# A nanobody against a Brassica zinc-binding domain protein

The target is a reverse transcriptase zinc-binding domain-containing protein from Brassica, possibly a single domain of it. The binding site is largely helical, a surface of aromatic and aliphatic side chains interspersed with polar ones.

Target sequence: MCLLCNSTSESRDHLYFDCPFSWGIWSVLASRCDLNPERDWSRVMNQLLGLNHGSPKGHLTILCWQACLYWVWSERNARLHRDVFRSSDALICRIDRQIRDKILSFRETNPTVSSVMMLQWLP

Starting nanobody (VHH) sequence: QVQLVESGGGLVQAGDSLTLSCAASGRTSSINSMGWFRQHPGKEREFVASILLRGGVTYYADSVKGRFTISRDDVKNMVYLQMNSLKPEDTAVYYCAATELILFEIPREFVDYWGQGTQVTVSS

Co-folded model of the target and the binder:
Amino acid sequence: MCLLCNSTSESRDHLYFDCPFSWGIWSVLASRCDLNPERDWSRVMNQLLGLNHGSPKGHLTILCWQACLYWVWSERNARLHRDVFRSSDALICRIDRQIRDKILSFRETNPTVSSVMMLQWLP
Amino acid sequence: QVQLVESGGGLVQAGDSLTLSCAASGRTSSINSMGWFRQHPGKEREFVASILLRGGVTYYADSVKGRFTISRDDVKNMVYLQMNSLKPEDTAVYYCAATELILFEIPREFVDYWGQGTQVTVSS
């Protein structure tokens, strides 16, 4: 049983794409990167390969993708092992803090990239 | 099931080059990212380099950028780590790693398959 949505089965495709909890999170993060998210591994692979990985927006999108995978996995494990529950909104807030902190960490070495990323990320 | 077998480790001197190889076998069609980790004595395994199998996008830890190159031979199901300008601090057990997830820098927690490791020792 998927611990995030209480559906009948858990698979990697379900955990990240079919599950409405996880999809809700990725949909929000992707929209902040101006990406219209796909709901399938192969199509997401094509979207991510199509990014300009050297650009600030492309780099930001990759950071968000990896943060989403990490925090969905972390929430599933927290429910499984520790009986601790966080809402999708709480995870989005945690990811937002993580992304802001990461962008600011570039300020000293890549100040222009950091500024462009933050302008894209902020509402 | 995926099996990963590393080769190419050994003892070299500082400044030398070495190439590690990783042979993947089994149900490899489910693998999206492969890479290398290393483990210094008494430390956790740390990310070294990765390659996204579709498209060939690579990513490197800051400590190895410009010195190490990861590459892939799709026909042979082989991933390579070319290590140039080796330093004593590169001394570690190197592990091949694979994941079914689409990841650029691979967190240790998301590795689905590990190799058994190959020792690289760089003497001064």
């Amino acid at each position: 049983m998927c611990l995030l949505c209480n559906s009948t089965s858990e698979s990697r495709d379900h955990l990240y794409f079919d599950c409405p909890f996880s999809w809700g999170i990725w949909s929000v993060l992707a929209s902040r990167c101006d990406l219209n998210p796909e709901r399938d591994w192969s199509r997401v692979m094509n979207q991510l390969l199509g990014l300009n990985h050297g650009s600030p927006k492309g780099h930001l999108t990759i950071l968000c993708w990896q943060a989403c995978l990490y925090w969905v996995w972390s929430e599933r494990n927290a429910r499984l092992h520790r009986d601790v529950f966080r809402s999708s909104d709480a995870l989005i807030c945690r990811i937002d803090r993580q992304i802001r902190d990461k962008i600011l960490s570039f300020r000293e070495t890549n100040p222009t990239v950091s500024s462009v990323m933050m302008l894209q990320w902020l509402p | 099931q995926v099996q990963l077998v590393e080769s190419g480790g050994g003892l070299v001197q500082a400044g030398d080059s070495l190439t590690l190889s990783c042979a993947a076998s089994g149900r490899t069609s489910s693998i999206n990212s492969m890479g290398w980790f290393r483990q210094h004595p008494g430390k956790e395994r740390e990310f070294v380099a990765s390659i996204l199998l579709r498209g060939g996008v690579t990513y490197y830890a800051d400590s190895v950028k410009g010195r190490f190159t990861i590459s892939r031979d799709d026909v042979k199901n082989m991933v390579y780590l070319q290590m140039n300008s080796l330093k004593p601090e590169d001394t570690a057990v190197y592990y091949c790693a694979a994941t079914e997830l689409i990841l650029f820098e691979i967190p240790r927690e998301f590795v689905d398959y590990w190799g058994q490791g190959t020792q690289v020792t760089v003497s001064s």

Every structure and outcome described here comes from computational prediction, not measurement. Residues are numbered sequentially along each chain, without an antibody numbering scheme, and CDR1 to CDR3 are the nanobody's binding loops. Each step alters the baseline, the best design so far, and is compared with it.

## 1. L52→P and F110→M

The binder takes L52→P in CDR2 together with F110→M in CDR3, and predicted affinity increases. Methionine lies against target L69, Y70 and W73, as phenylalanine did, while proline keeps the leucine's contact with target L49 but gives up M45. Elsewhere, binder Y59 gains a hydrogen bond to target H53, and binder F104 gains contact with target L49 and W65.

A flexible methionine may settle more easily against the target's aromatic rings, but this step cannot apportion credit. Both changes enter the baseline.

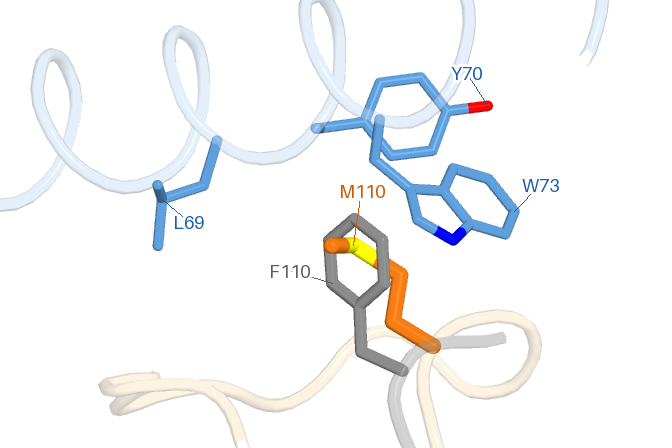
F110→M beside target L69, Y70 and W73, with the old side chain gray, the new one orange and target residues blue. Dashes in these pictures mark polar contacts in a single prediction; a bond that most other predictions lack is treated as absent in the text.

## 2. F104→T

With F104→T in CDR3, predicted affinity decreases sharply. The phenylalanine rests against target L48, L49, H53, I62, W65 and Q66, and its backbone hydrogen-bonds to Q66. The variant cannot be placed reliably on the target. Threonine is probably too small and polar to cover this mostly hydrophobic patch, and the baseline keeps F104.

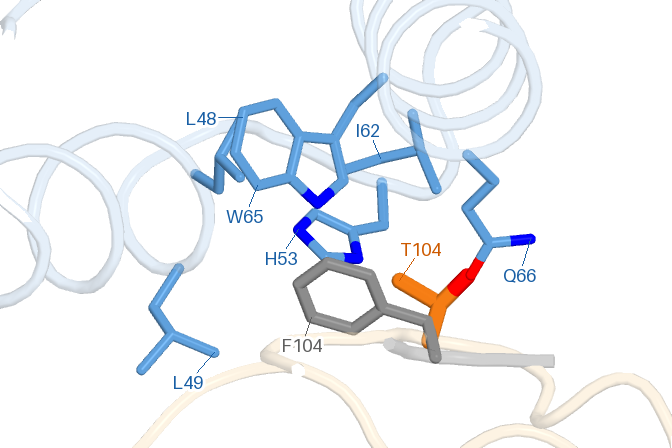
F104→T laid onto the baseline pose, with target L48, L49, H53, I62, W65 and Q66.

## 3. E109→G

The CDR3 change E109→G brings a large decrease in predicted affinity. Glutamate lies against target W73 in the baseline, whereas the glycine variant has no dependable binding arrangement. Glycine removes that side-chain contact and may also loosen the loop, although neither explanation can be confirmed here. E109 stays.

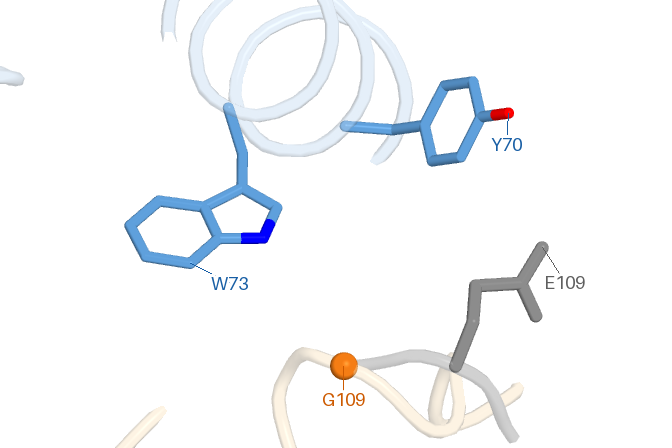
E109→G near target Y70 and W73.

## 4. F104→I

Predicted affinity decreases with F104→I. Isoleucine retains the contact with target I62 and the backbone hydrogen bond to Q66, but trades the ring's other partners for target H59 and L63. The nanobody shifts, and its Y59 hydrogen-bonds to target K102 instead of H53.

Hydrophobicity alone therefore seems insufficient, since a branched aliphatic group does not reproduce the fit of a broad, flat ring. The change is dropped.

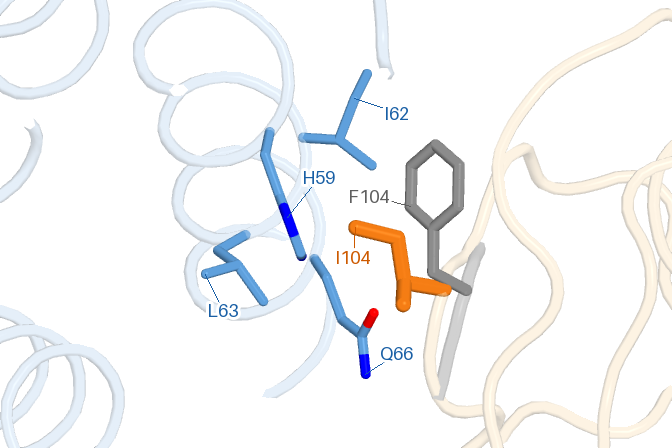
F104→I with target H59, I62, L63 and Q66, the old binder superimposed on the new pose.

## 5. G55→Y

When CDR2 receives G55→Y, predicted affinity decreases. Glycine only grazes target L49, while tyrosine presses against both M45 and L49. Meanwhile, binder F104 loses its packing against target Q66. The added contact may come at the cost of a backbone shape that suits glycine, or of the fit of CDR3. The baseline is unchanged.

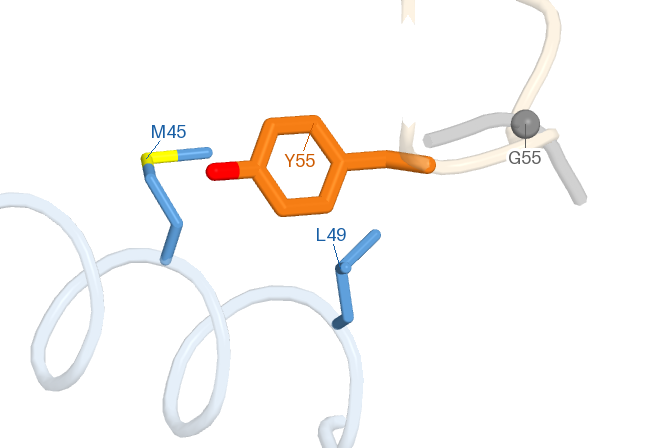
G55→Y beside target M45 and L49.

## 6. I102→P

I102→P in CDR3 increases predicted affinity. Isoleucine touches target W41 and M45. Proline keeps these partners, adds W65 and L69, and preserves the backbone hydrogen bond to W65. Binder N32, R54 and F104 also gain contact with target W41, S42 and M45, respectively, although binder L101 leaves W41.

Proline often sits well against tryptophan, and its ring restricts the backbone, so it may both improve packing and hold the loop in a suitable shape. This design becomes the baseline.

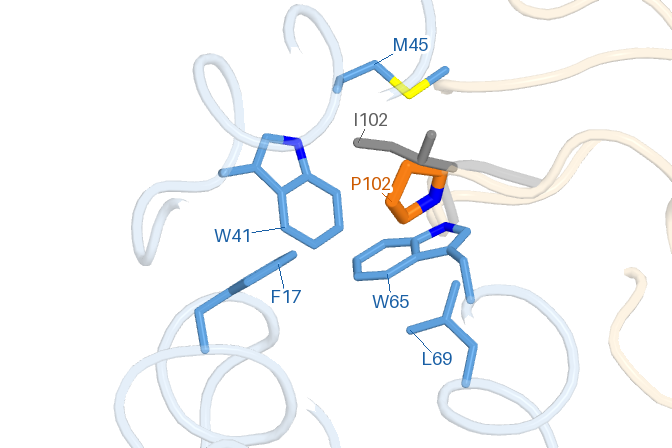
I102→P among target F17, W41, M45, W65 and L69.

## 7. E105→H

After E105→H in CDR3, predicted affinity is essentially unchanged. Both residues hydrogen-bond to target Q66 through the backbone, which probably explains why a different side-chain shape and charge matter so little. The baseline retains E105.

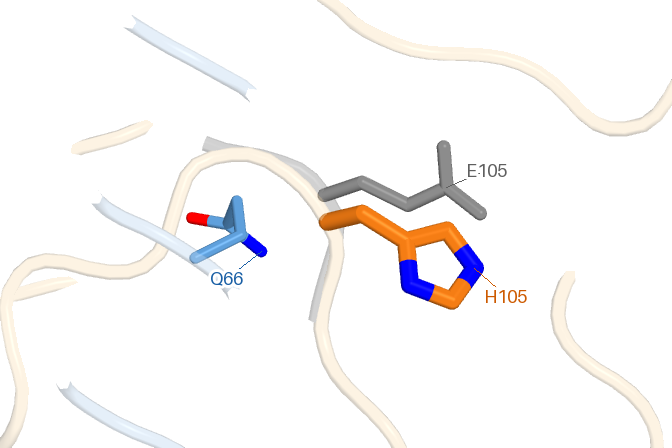
E105→H next to target Q66.

## 8. P102→V and L103→F

Pairing P102→V with L103→F in CDR3 decreases predicted affinity greatly. Valine keeps the backbone hydrogen bond to target W65, but its side chain meets L49 in place of W41, M45, W65 and L69. Phenylalanine adds target Q66 to the L69 contact that leucine made. The binder moves on the target, and its N32 and R54 lose their packing against target W41 and S42.

Losing the proline's constraint, adding bulk beside it, or both could be responsible. Neither change is kept.

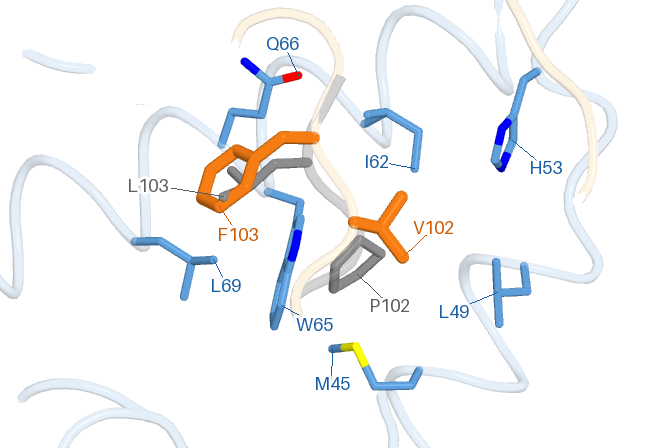
P102→V and L103→F with target M45, L49, W65, Q66, L69 and their neighbours, the old binder superimposed on the new pose.

## 9. F104→K

A steep decrease in predicted affinity follows F104→K. The baseline ring now contacts target M45, L48, L49, I62, W65 and Q66, and the lysine variant yields no trustworthy model of the complex. Burying a charge among these mostly nonpolar groups is likely to be costly, and a slender chain covers them differently from a ring. F104 remains.

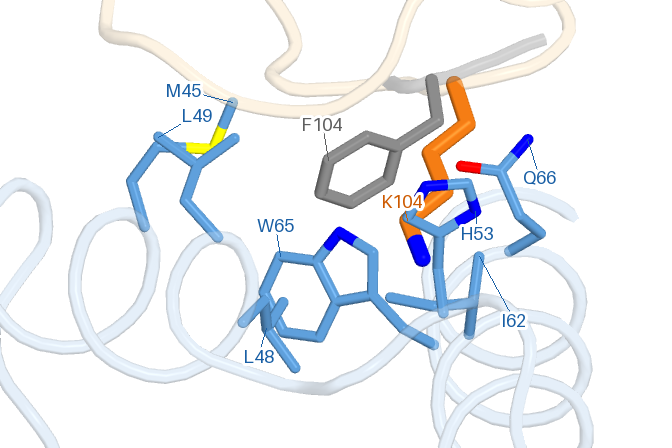
F104→K laid onto the baseline pose, with target M45, L48, L49, H53, I62, W65 and Q66.

## 10. P52→V

P52→V in CDR2 leaves predicted affinity about level. Proline has no consistent target contact in this baseline, and valine only brushes target M45. Binder R54 gains contact with M45, while binder F104 loses M45 and L49. These adjustments may offset one another, and P52 is retained.

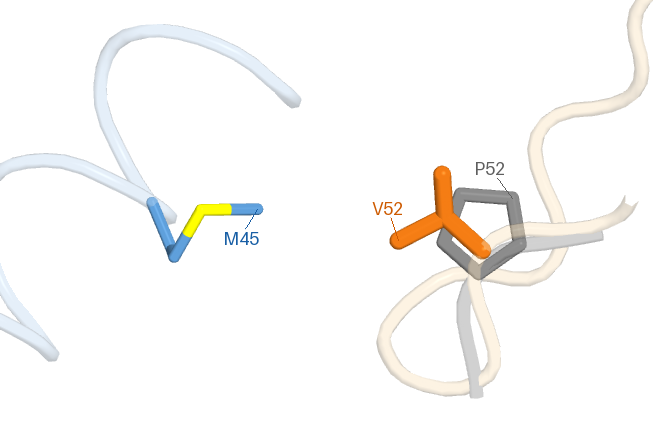
P52→V near target M45.

## 11. R54→I

With R54→I in CDR2, predicted affinity decreases. Arginine lies against target S42 and hydrogen-bonds to N46, whereas isoleucine contacts L49 instead. Binder V57 and F104 also lose touch with target L49 and M45, respectively. This polar part of the site appears to prefer a long hydrogen-bond donor to a short hydrocarbon, and R54 stays.

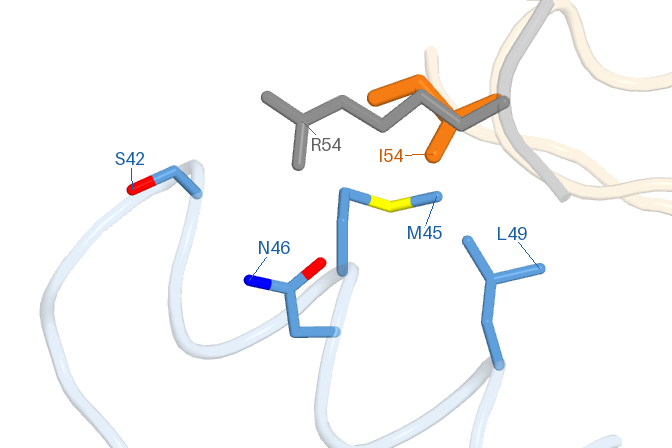
R54→I with target S42, M45, N46 and L49.

## 12. Y59→W

The CDR2 change Y59→W decreases predicted affinity. Tyrosine makes only glancing contact with target H53 and I62, while tryptophan sits more fully against I62. The contacts do not explain the decrease. The baseline keeps Y59.

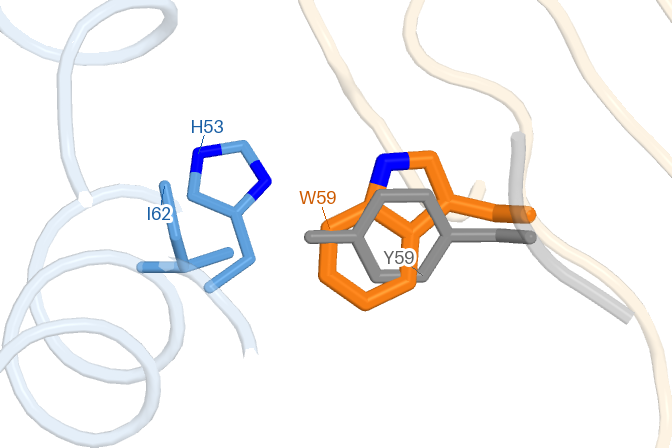
Y59→W beside target H53 and I62.

## 13. S30→I and F104→N

When S30→I in CDR1 accompanies F104→N in CDR3, predicted affinity decreases sharply. Serine scarcely reaches target R12, while phenylalanine covers the hydrophobic patch around target L48, I62 and W65. The variant's position on the target is uncertain.

The other replacements of F104 make the small, polar asparagine the likelier cause, but its effect is not separated from that of S30→I. Both are discarded.

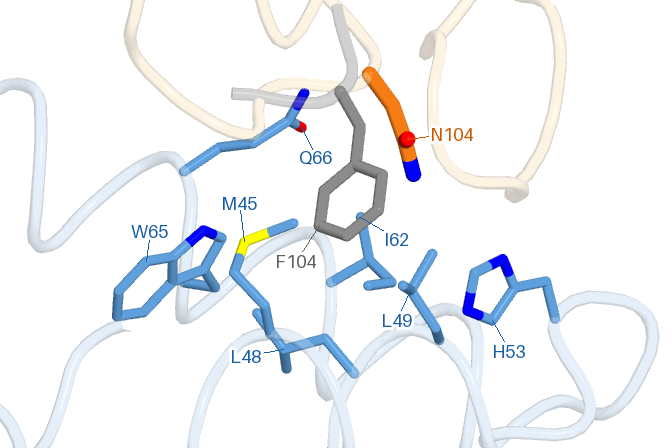
F104→N with target M45, L48, L49, H53, I62, W65 and Q66.

## 14. E100→G and L101→G

Together, E100→G and L101→G in CDR3 produce a large decrease in predicted affinity. In the baseline, the backbone of E100 hydrogen-bonds to target R12, and L101 rests on target Y16. No reliable complex emerges for the variant. Adjacent glycines strip away side chains and may make the loop too mobile, though their separate effects are unknown. The baseline stands.

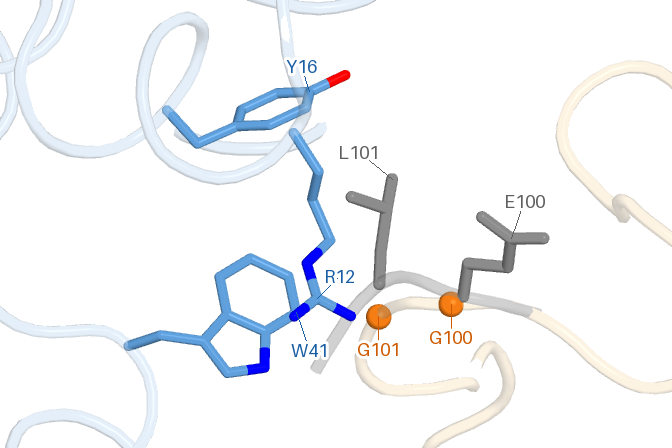
E100→G and L101→G laid onto the baseline pose, with target R12, Y16 and W41.

## 15. P52→L

P52→L restores the starting residue in CDR2, and predicted affinity increases. Leucine reaches target M45, where proline had no stable partner. Binder R54 also gains M45, although binder V57 loses target L49 and binder F104 loses M45 and L49.

Since the shorter valine made little difference, leucine's reach is a plausible explanation. The result also hints that F110→M drove the gain in step 1, although CDR3 has changed since then. L52 joins the baseline.

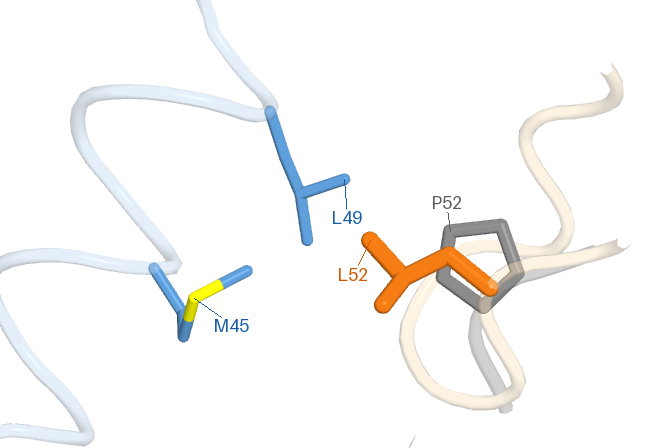
P52→L beside target M45 and L49.

## The final design and what the target favors

The best design is that of step 15. It differs from the start only by I102→P and F110→M, yet its predicted affinity is far higher, and its interface is modelled with confidence.

Final sequence: QVQLVESGGGLVQAGDSLTLSCAASGRTSSINSMGWFRQHPGKEREFVASILLRGGVTYYADSVKGRFTISRDDVKNMVYLQMNSLKPEDTAVYYCAATELPLFEIPREMVDYWGQGTQVTVSS

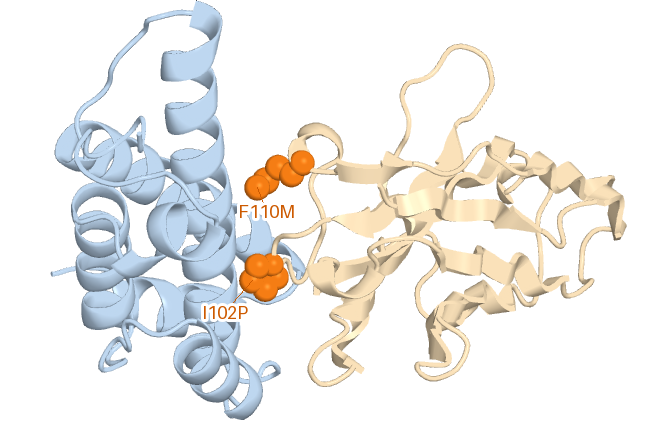
The final complex, with the target pale blue, the binder pale orange and the side chains from I102→P and F110→M as orange spheres.

The predictions favor a largely hydrophobic interface carried by CDR3. At binder position 104 they prefer phenylalanine, set against target L48, H53, I62, W65 and Q66, to every replacement tried. At 102 they favor proline against target W41, M45, W65 and L69. Binder E109 and M110 cover target Y70 and W73, with the glutamate hydrogen-bonding to Y70, while binder L101 and L103 meet target Y16 and L69. Backbone hydrogen bonds tie the loop to target W65 and Q66, and position 105, which contributes through its backbone, tolerates histidine.

In CDR2, the predictions favor a leucine at 52 that reaches target M45, and an arginine at 54 that hydrogen-bonds to target S42 and N46. They disfavor tyrosine at 55, tryptophan at 59, polar, charged or branched replacements for F104, and glycine at 109 or at 100 and 101 together. Extra contact from a larger side chain does not by itself promise higher predicted affinity.